# Nanobody substitutions against a Paracoccaceae RidA family protein

The target was a RidA family protein from Paracoccaceae.

Target sequence: MKDRIFSGSPAEDFAGFAKAVIDGPVIHVSGSLGPDADGTFPDSVEAQLENALASVSGALEQAGASLADVKTVRVYITEAGFAKGVAQVLKTHFDAVRPTNTLLVCQLPAPGAKVEIEVSASRR

Starting nanobody, numbered sequentially rather than by an antibody scheme: EVQLVESGGGLVQPGGSLRLSCAASGFAGGALVMSWVRQAPGKGLEWIGRIYLSGSTYYNPSLKSLVTISRDNSKNTLYLQMNSLRAEDTATYYCARENFNRAYYSKPGVGALDYWGQGTTVTVSS

Here is the predicted structure of the unmutated complex.
Amino acid sequence: MKDRIFSGSPAEDFAGFAKAVIDGPVIHVSGSLGPDADGTFPDSVEAQLENALASVSGALEQAGASLADVKTVRVYITEAGFAKGVAQVLKTHFDAVRPTNTLLVCQLPAPGAKVEIEVSASRR
Amino acid sequence: EVQLVESGGGLVQPGGSLRLSCAASGFAGGALVMSWVRQAPGKGLEWIGRIYLSGSTYYNPSLKSLVTISRDNSKNTLYLQMNSLRAEDTATYYCARENFNRAYYSKPGVGALDYWGQGTTVTVSS
Repeated sequence: MKDRIFSGSPAEDFAGFAKAVIDGPVIHVSGSLGPDADGTFPDSVEAQLENALASVSGALEQAGASLADVKTVRVYITEAGFAKGVAQVLKTHFDAVRPTNTLLVCQLPAPGAKVEIEVSASRR
Repeated sequence: EVQLVESGGGLVQPGGSLRLSCAASGFAGGALVMSWVRQAPGKGLEWIGRIYLSGSTYYNPSLKSLVTISRDNSKNTLYLQMNSLRAEDTATYYCARENFNRAYYSKPGVGALDYWGQGTTVTVSS
């Protein structure tokens, strides 16, 4: 499938999804967690979100895009107390871009995960 | 095209200090997560630490007291400050970008790095 980008995570094969889907000018990126390279999660929600954003950015690069092309953002945190730290990281990356944002408090399926981010982008 | 250019290496006396720089350019998404790595003569690569766009850092525990990593996002430049240098700190020092596009992850370290600079050599004379 030429319109699909895979990270190669076992979950993509197990649950039948792609890291990103290219749909004409629109790029849909799956919810991304922020583990370190060894699969463990840093303790800081901010570090997890930075890792997740780097993962999203890598998928967008493969699609010929970047974080500057992001139009919508959904962020999922496991505790309401993480919202301030998450907002700081989002501002660092998106202050010049200004995508839409939804922030929800919910459980995440991976032990140690504190944040997940889902984006869509649009290429020119 | 992607370029990482290290500078600031040279000869320094034991106990001295040195600040290395890494100028980054050509990344479409920017230099979001970057690392410093060194290689002493005849030795393997040793990961020093990482820095995020926010300025937050993580260090190799064995080197944490010896180094400070920082960045200036307006200049797209990373820095490695080294103090109290010893002969064993003689090495070629590299900056590199962390790659989060992989299907599986290895330990934090050199295996996660996809773009590397040419390196700058630091010699600490005894």

All structures and binding outcomes below were computed, and none was measured.

## The CDR3 loop

The first mutant changed binder arginine 97 to tyrosine. The starting design, which served as the first template, could not be placed reliably on the target, so Arg97 had no assignable contacts. Our calculations indicated that the substitution disfavored complex formation. The mutant could not be placed either, leaving no structural explanation.

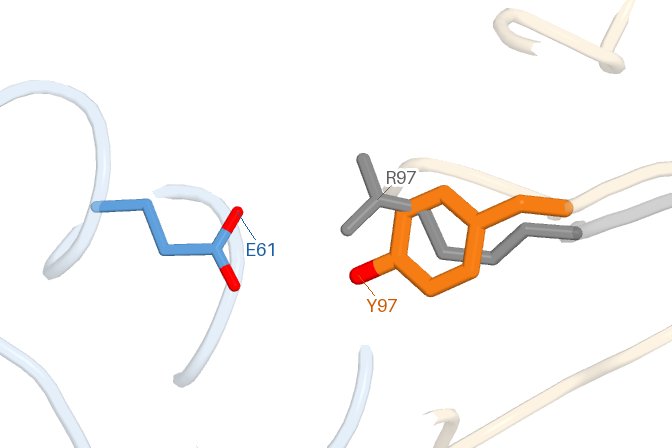
Arginine 97 to tyrosine near target Glu61, with the old side chain gray, the new one orange and target residues blue. Here and below, any dashes link polar atoms that lie close in one sampled model; only those that persist from model to model count as bonds in the text.

Binder phenylalanine 100 to threonine also began without known contacts. Against the target, this form was predicted to perform worse than the template. Its position remained uncertain, so a cost from losing the aromatic ring was only a guess.

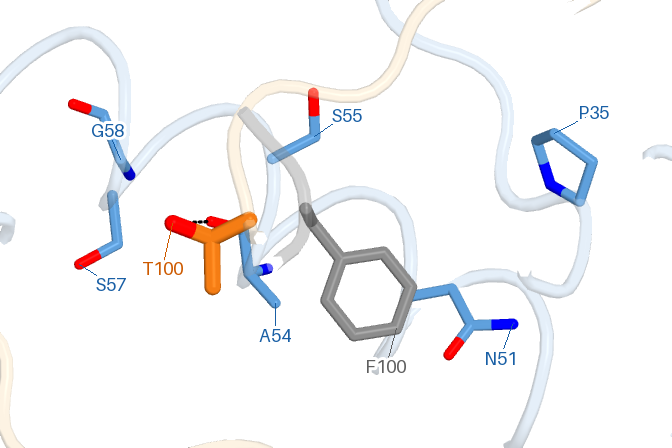
Phenylalanine 100 to threonine, with target Asn51, Ala54 and Ser55.

Binder asparagine 101 to phenylalanine replaced a small polar residue whose partners were likewise unknown. Modelling placed this mutant far above the template, and it became the new template. The complex now had a defined arrangement, with Phe101 against target Ile5 and Ser7 in a loop and Gly58, Ala59 and Gln62 in a helix. The small glycine and alanine probably left room for a ring to bury itself between the two elements and anchor the binder.

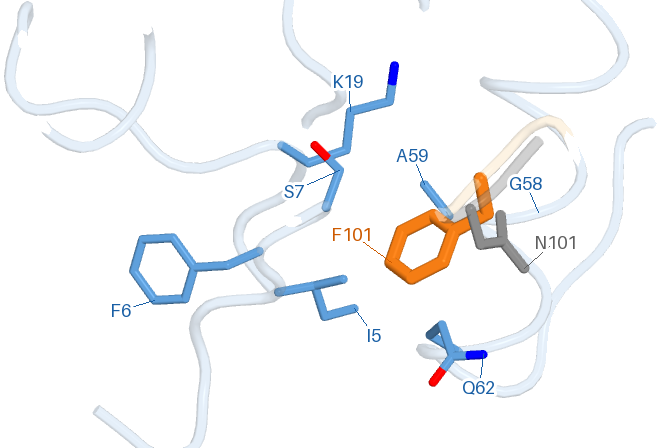
Asparagine 101 to phenylalanine, with target Ile5, Ser7, Gly58, Ala59 and Gln62.

## CDR2 and CDR3 along the target helices

The next mutant combined binder tyrosine 52 to histidine with tyrosine 104 to isoleucine. Tyr52, in CDR2, lay against target Ala47, Glu50 and Asn51 and hydrogen-bonded to Asn51, while Tyr104, in CDR3, only grazed target Ala37. With both substitutions, the binder was predicted to be a far looser partner. No reliable complex emerged. The richer contacts of Tyr52 made its loss the likelier cause, although the pair was not separated.

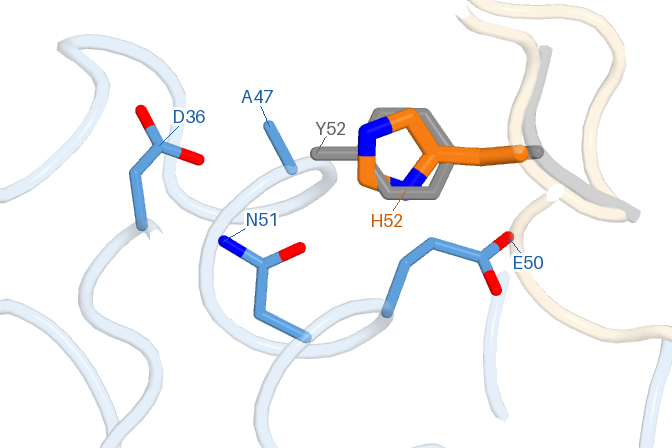
Tyrosine 52 to histidine, with target Ala47, Glu50 and Asn51.

In CDR2, leucine 53 to histidine was paired with tyrosine 58 to methionine. Binder Leu53 rested on target Thr92 and His93, and binder Tyr58 on target Ala47. The mutant was classed as lowering predicted affinity. His53 kept the same partners, but Met58 only brushed target Asp36. Binder Leu32 also lost target Ala54, while binder Tyr104 gained target Gly39. Thinner packing along the helix may have outweighed that gain.

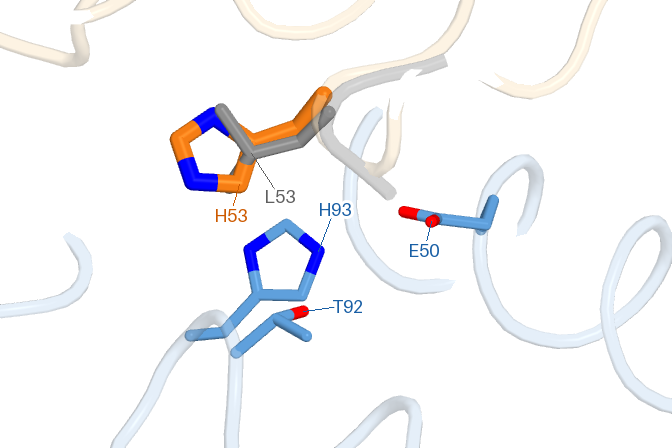
Leucine 53 to histidine, with target Glu50, Thr92 and His93.

Binder phenylalanine 100 to valine altered a residue that now covered target Asn51, Ala54 and Ser55 and made a backbone hydrogen bond to Ser55. Compared with the template, it produced far looser computed binding. The binder no longer had a dependable position, probably because a short, branched side chain could not span that stretch of helix.

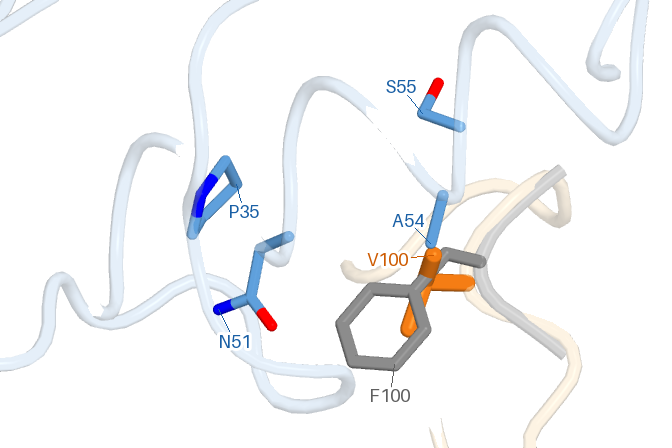
Phenylalanine 100 to valine, with target Pro35, Asn51, Ala54 and Ser55.

Arginine 50 to histidine changed the CDR2 residue that formed a salt bridge with target Asp36. The calculations indicated that it strongly disfavored complex formation, and they gave no trustworthy arrangement. Histidine, shorter and mostly uncharged, was unlikely to sustain the salt bridge.

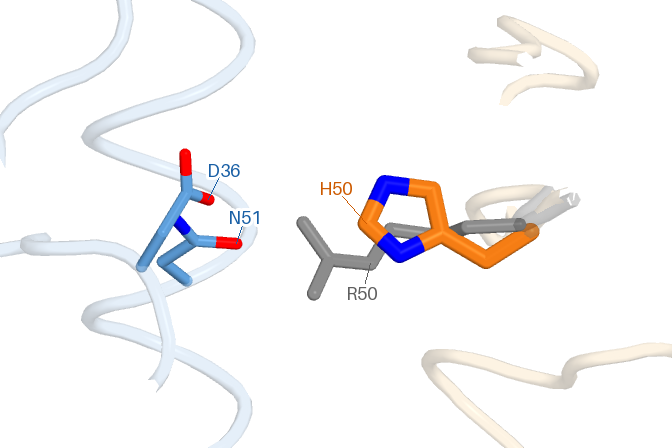
Arginine 50 to histidine, with target Asp36 and Asn51.

Binder leucine 53 to tyrosine came with serine 54 to lysine. The leucine contacted target Thr92 and His93, and the serine hydrogen-bonded to target Glu50. This form was predicted to perform far worse than the template and could not be placed with confidence. Although lysine might have paired with the glutamate, two larger side chains may have crowded this turn of CDR2.

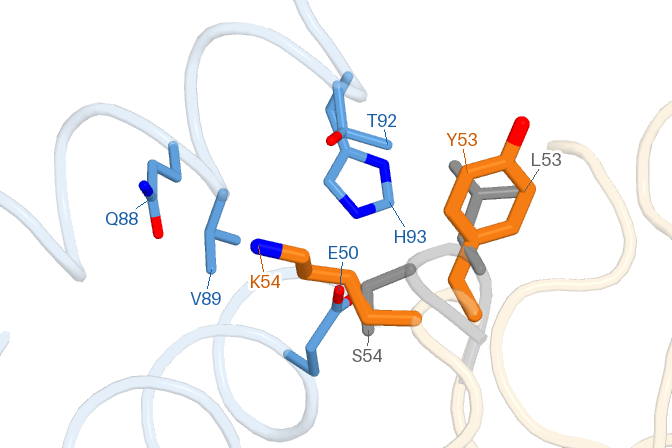
Leucine 53 to tyrosine and serine 54 to lysine, with target Glu50, Val89, Thr92 and His93.

Binder phenylalanine 100 to serine put a small polar group where the ring had met target Asn51, Ala54 and Ser55. The prediction ranked it far below the template, with no settled binding position. Together with threonine and valine, this suggested that the site needed a broad side chain.

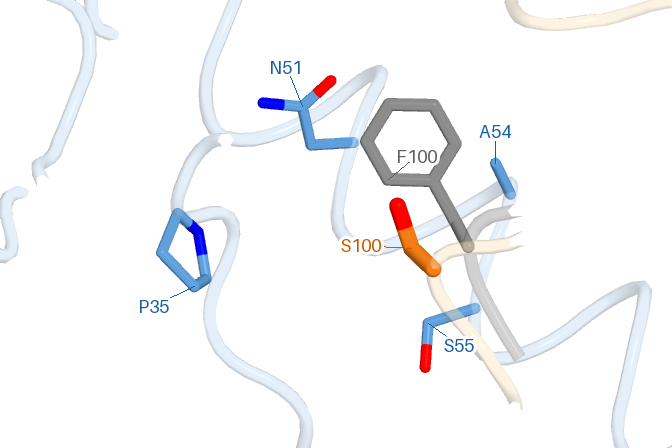
Phenylalanine 100 to serine, with target Pro35, Asn51, Ala54 and Ser55.

Binder serine 54 to threonine added a methyl group to the residue that hydrogen-bonded to target Glu50. The resulting binder was predicted to be a tighter partner and became the template. Thr54 kept that bond, added a backbone hydrogen bond to Glu50, and nestled against target Glu50, Val89 and Thr92. The backbone of binder Leu53 also bonded to Glu50. The methyl probably filled a small gap and steadied the turn around the glutamate.

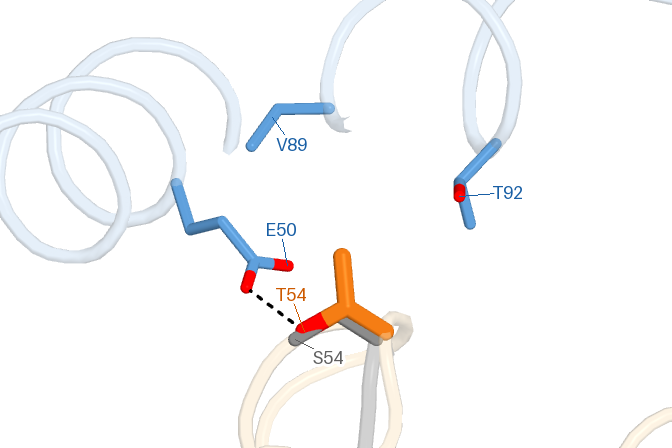
Serine 54 to threonine, with target Glu50, Val89 and Thr92.

Binder leucine 53 to asparagine was combined with tyrosine 105 to lysine. The leucine met target Thr92 and His93 and bonded through its backbone to Glu50, whereas Tyr105, in CDR3, had no consistent partner. The mutant was classed as sharply lowering predicted affinity, and its placement was unresolved. Loss of the leucine's nonpolar packing was a plausible cause, though not an isolated one.

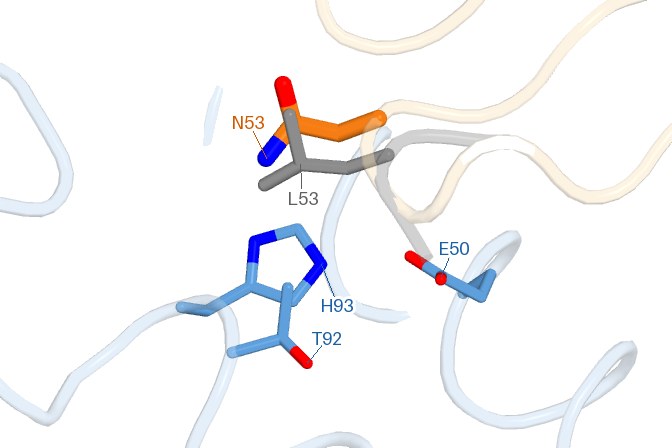
Leucine 53 to asparagine, with target Glu50, Thr92 and His93.

## CDR3 and the target loop around Asp38

Binder tyrosine 105 to lysine was then paired with serine 106 to arginine. Neither original residue touched the target consistently. Compared with the template, the pair produced tighter modelled binding, and both were carried forward. Lys105 lay against target Asp38, and Arg106 formed a backbone-to-backbone hydrogen bond with target Ala37. Positive charge may have suited this acidic loop, although neither residue showed a salt bridge and neither could take sole credit. The tolerance of Lys105 here pointed further toward Asn53 as the preceding mutant's problem.

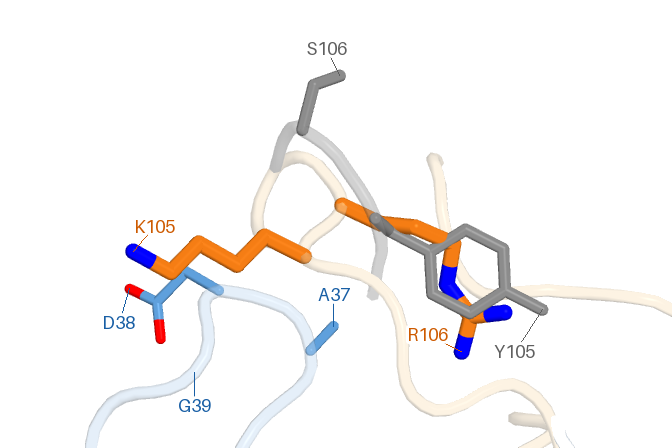
Tyrosine 105 to lysine and serine 106 to arginine, with target Ala37, Asp38 and Gly39.

Binder phenylalanine 100 to tyrosine added a hydroxyl to the ring lying on target Asn51, Ala54 and Ser55. Our calculations indicated that it disfavored complex formation. Tyr100 retained those partners, reached target Asp36, and hydrogen-bonded to Asn51 and, through its backbone, to Ser55. These contacts did not explain the decline, though stripping water from the hydroxyl may have cost more than its bond returned.

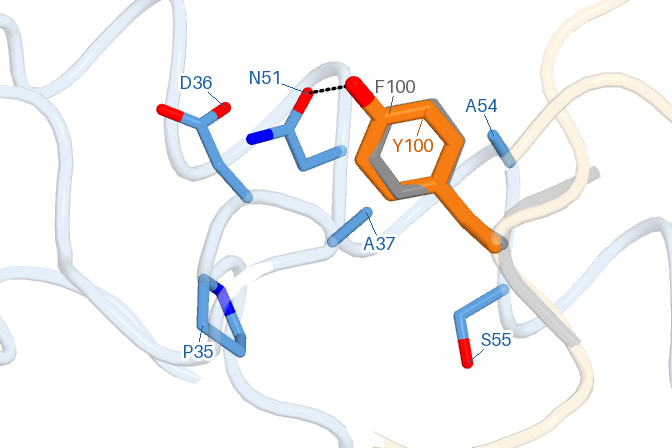
Phenylalanine 100 to tyrosine, with target Asp36, Asn51, Ala54 and Ser55.

Binder tyrosine 104 to methionine replaced a ring that only skimmed target Pro10 and Ala37. This form was predicted to perform about on a par with the template and was not adopted. Met104 made only glancing contact with Ala37, suggesting that neither side chain contributed much.

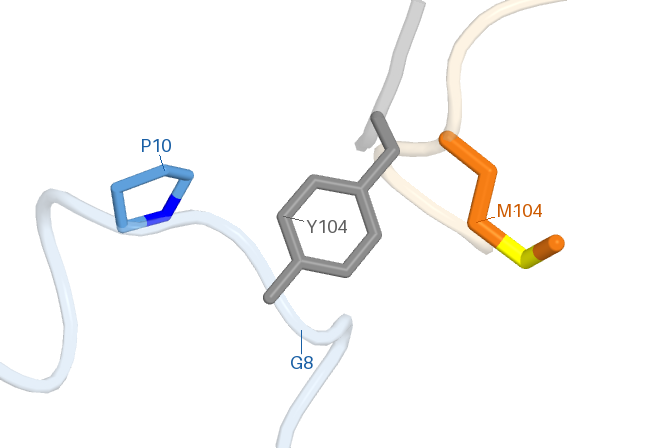
Tyrosine 104 to methionine, with target Gly8 and Pro10.

## CDR1 and CDR2 on the helical face

In CDR1, leucine 32 to methionine changed a residue seated against target Ala54 and His93. Modelling placed it below the template. Met32 kept both partners and also reached target Leu53, Ser57 and Leu67. However, binder Tyr52 lost target Ala47, and binder Leu53 lost its backbone bond to target Glu50. The longer side chain may have gained its contacts by shifting CDR2.

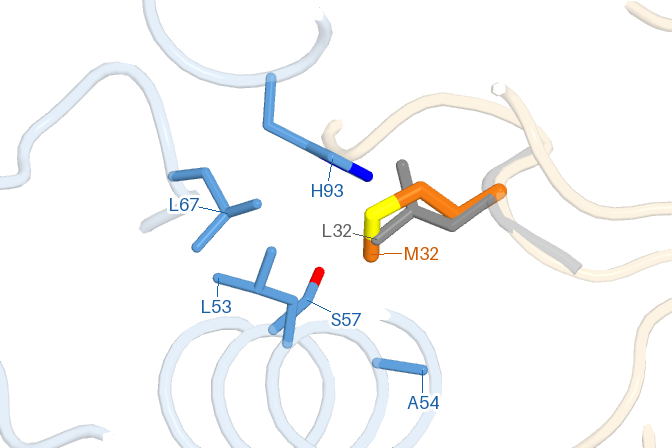
Leucine 32 to methionine, with target Leu53, Ala54, Ser57, Leu67 and His93.

Serine 56 to proline altered a CDR2 residue in light contact with target Glu50. The binder was predicted to become a far looser partner. Pro56 had no lasting target contact, binder Leu53 lost its backbone bond to Glu50, and binder Thr54 parted from target Val89. Proline restricts the backbone and lacks an amide hydrogen, so it probably distorted the neighboring turn.

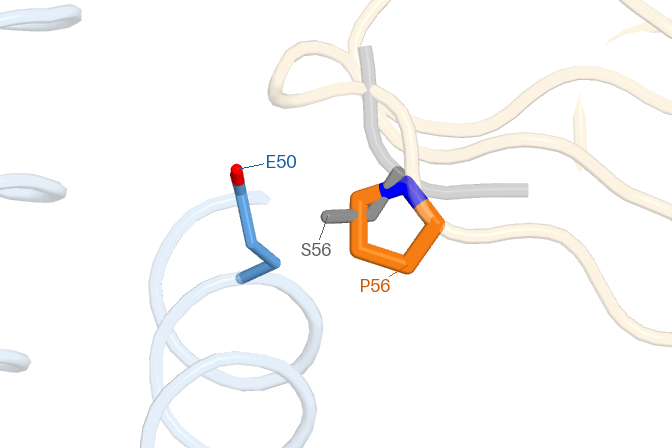
Serine 56 to proline, with target Glu50.

Binder tyrosine 52 to histidine was combined with lysine 105 to serine. Tyr52 contacted target Ala47, Glu50 and Asn51, with a hydrogen bond to Asn51, and Lys105 touched target Asp38. The mutant was classed as greatly lowering predicted affinity. His52 retained only Glu50, and Ser105 had no stable partner. Binder Leu53 again lost its bond to Glu50, and Thr54 its contact with target Val89. Both mutants containing His52 fared badly, suggesting a need for tyrosine's reach, but each carried a second substitution.

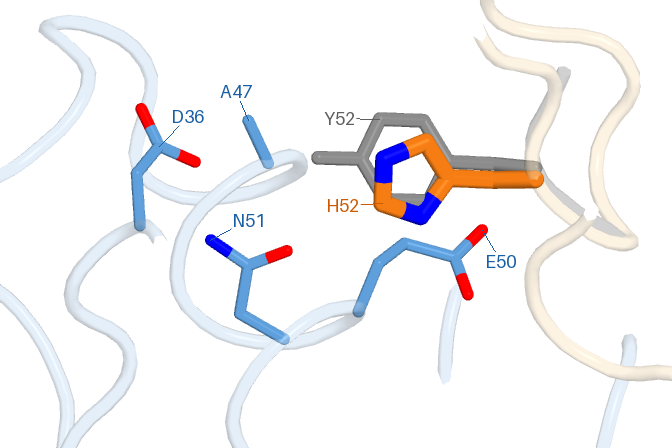
Tyrosine 52 to histidine, with target Asp36, Ala47, Glu50 and Asn51.

## The whole interface

The best design of the series carried asparagine 101 to phenylalanine, serine 54 to threonine, tyrosine 105 to lysine and serine 106 to arginine. It was predicted to bind far better than the start, with a confidently modelled interface.

Its sequence: EVQLVESGGGLVQPGGSLRLSCAASGFAGGALVMSWVRQAPGKGLEWIGRIYLTGSTYYNPSLKSLVTISRDNSKNTLYLQMNSLRAEDTATYYCARENFFRAYKRKPGVGALDYWGQGTTVTVSS

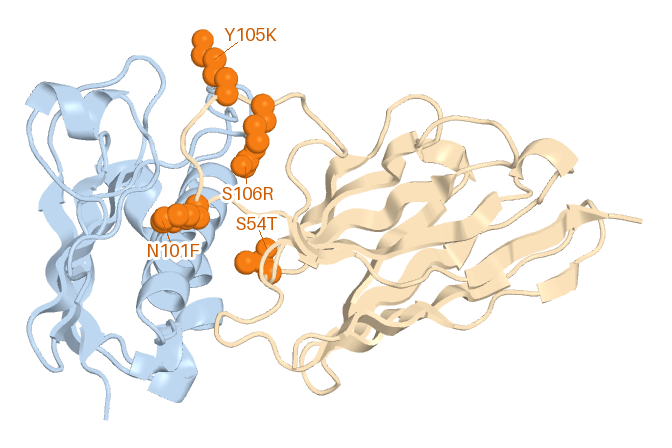
The whole final complex, with the target pale blue, the binder pale orange and side chains that differ from the start as orange spheres.

The predictions favored two adjacent phenylalanines in CDR3. Phe101 bridged target Ile5 to Ser7 and the helix around Gly58, while Phe100 covered target Asn51, Ala54 and Ser55. In CDR2 they favored tyrosine at 52 to reach target Asn51, leucine at 53 against target Thr92 and His93, and a compact, hydrogen-bonding threonine at 54 beside target Glu50.

Basic binder residues suited the surrounding acidic sites. In the final model, Arg50 and Arg97 formed salt bridges with target Asp36 and Glu61, respectively, and the Lys105 and Arg106 pair met target Asp38 and Ala37. Backbone hydrogen bonds from binder Gly29 to target Ser57 and from binder Ala103 to target Ser7 extended the interface.

The predictions argued against replacing either salt-bridging arginine, shrinking or hydroxylating Phe100, lengthening Leu32 to methionine, or putting proline at binder position 56. They favored preserving the fit of CDR2 around target Glu50 over simply adding contacts.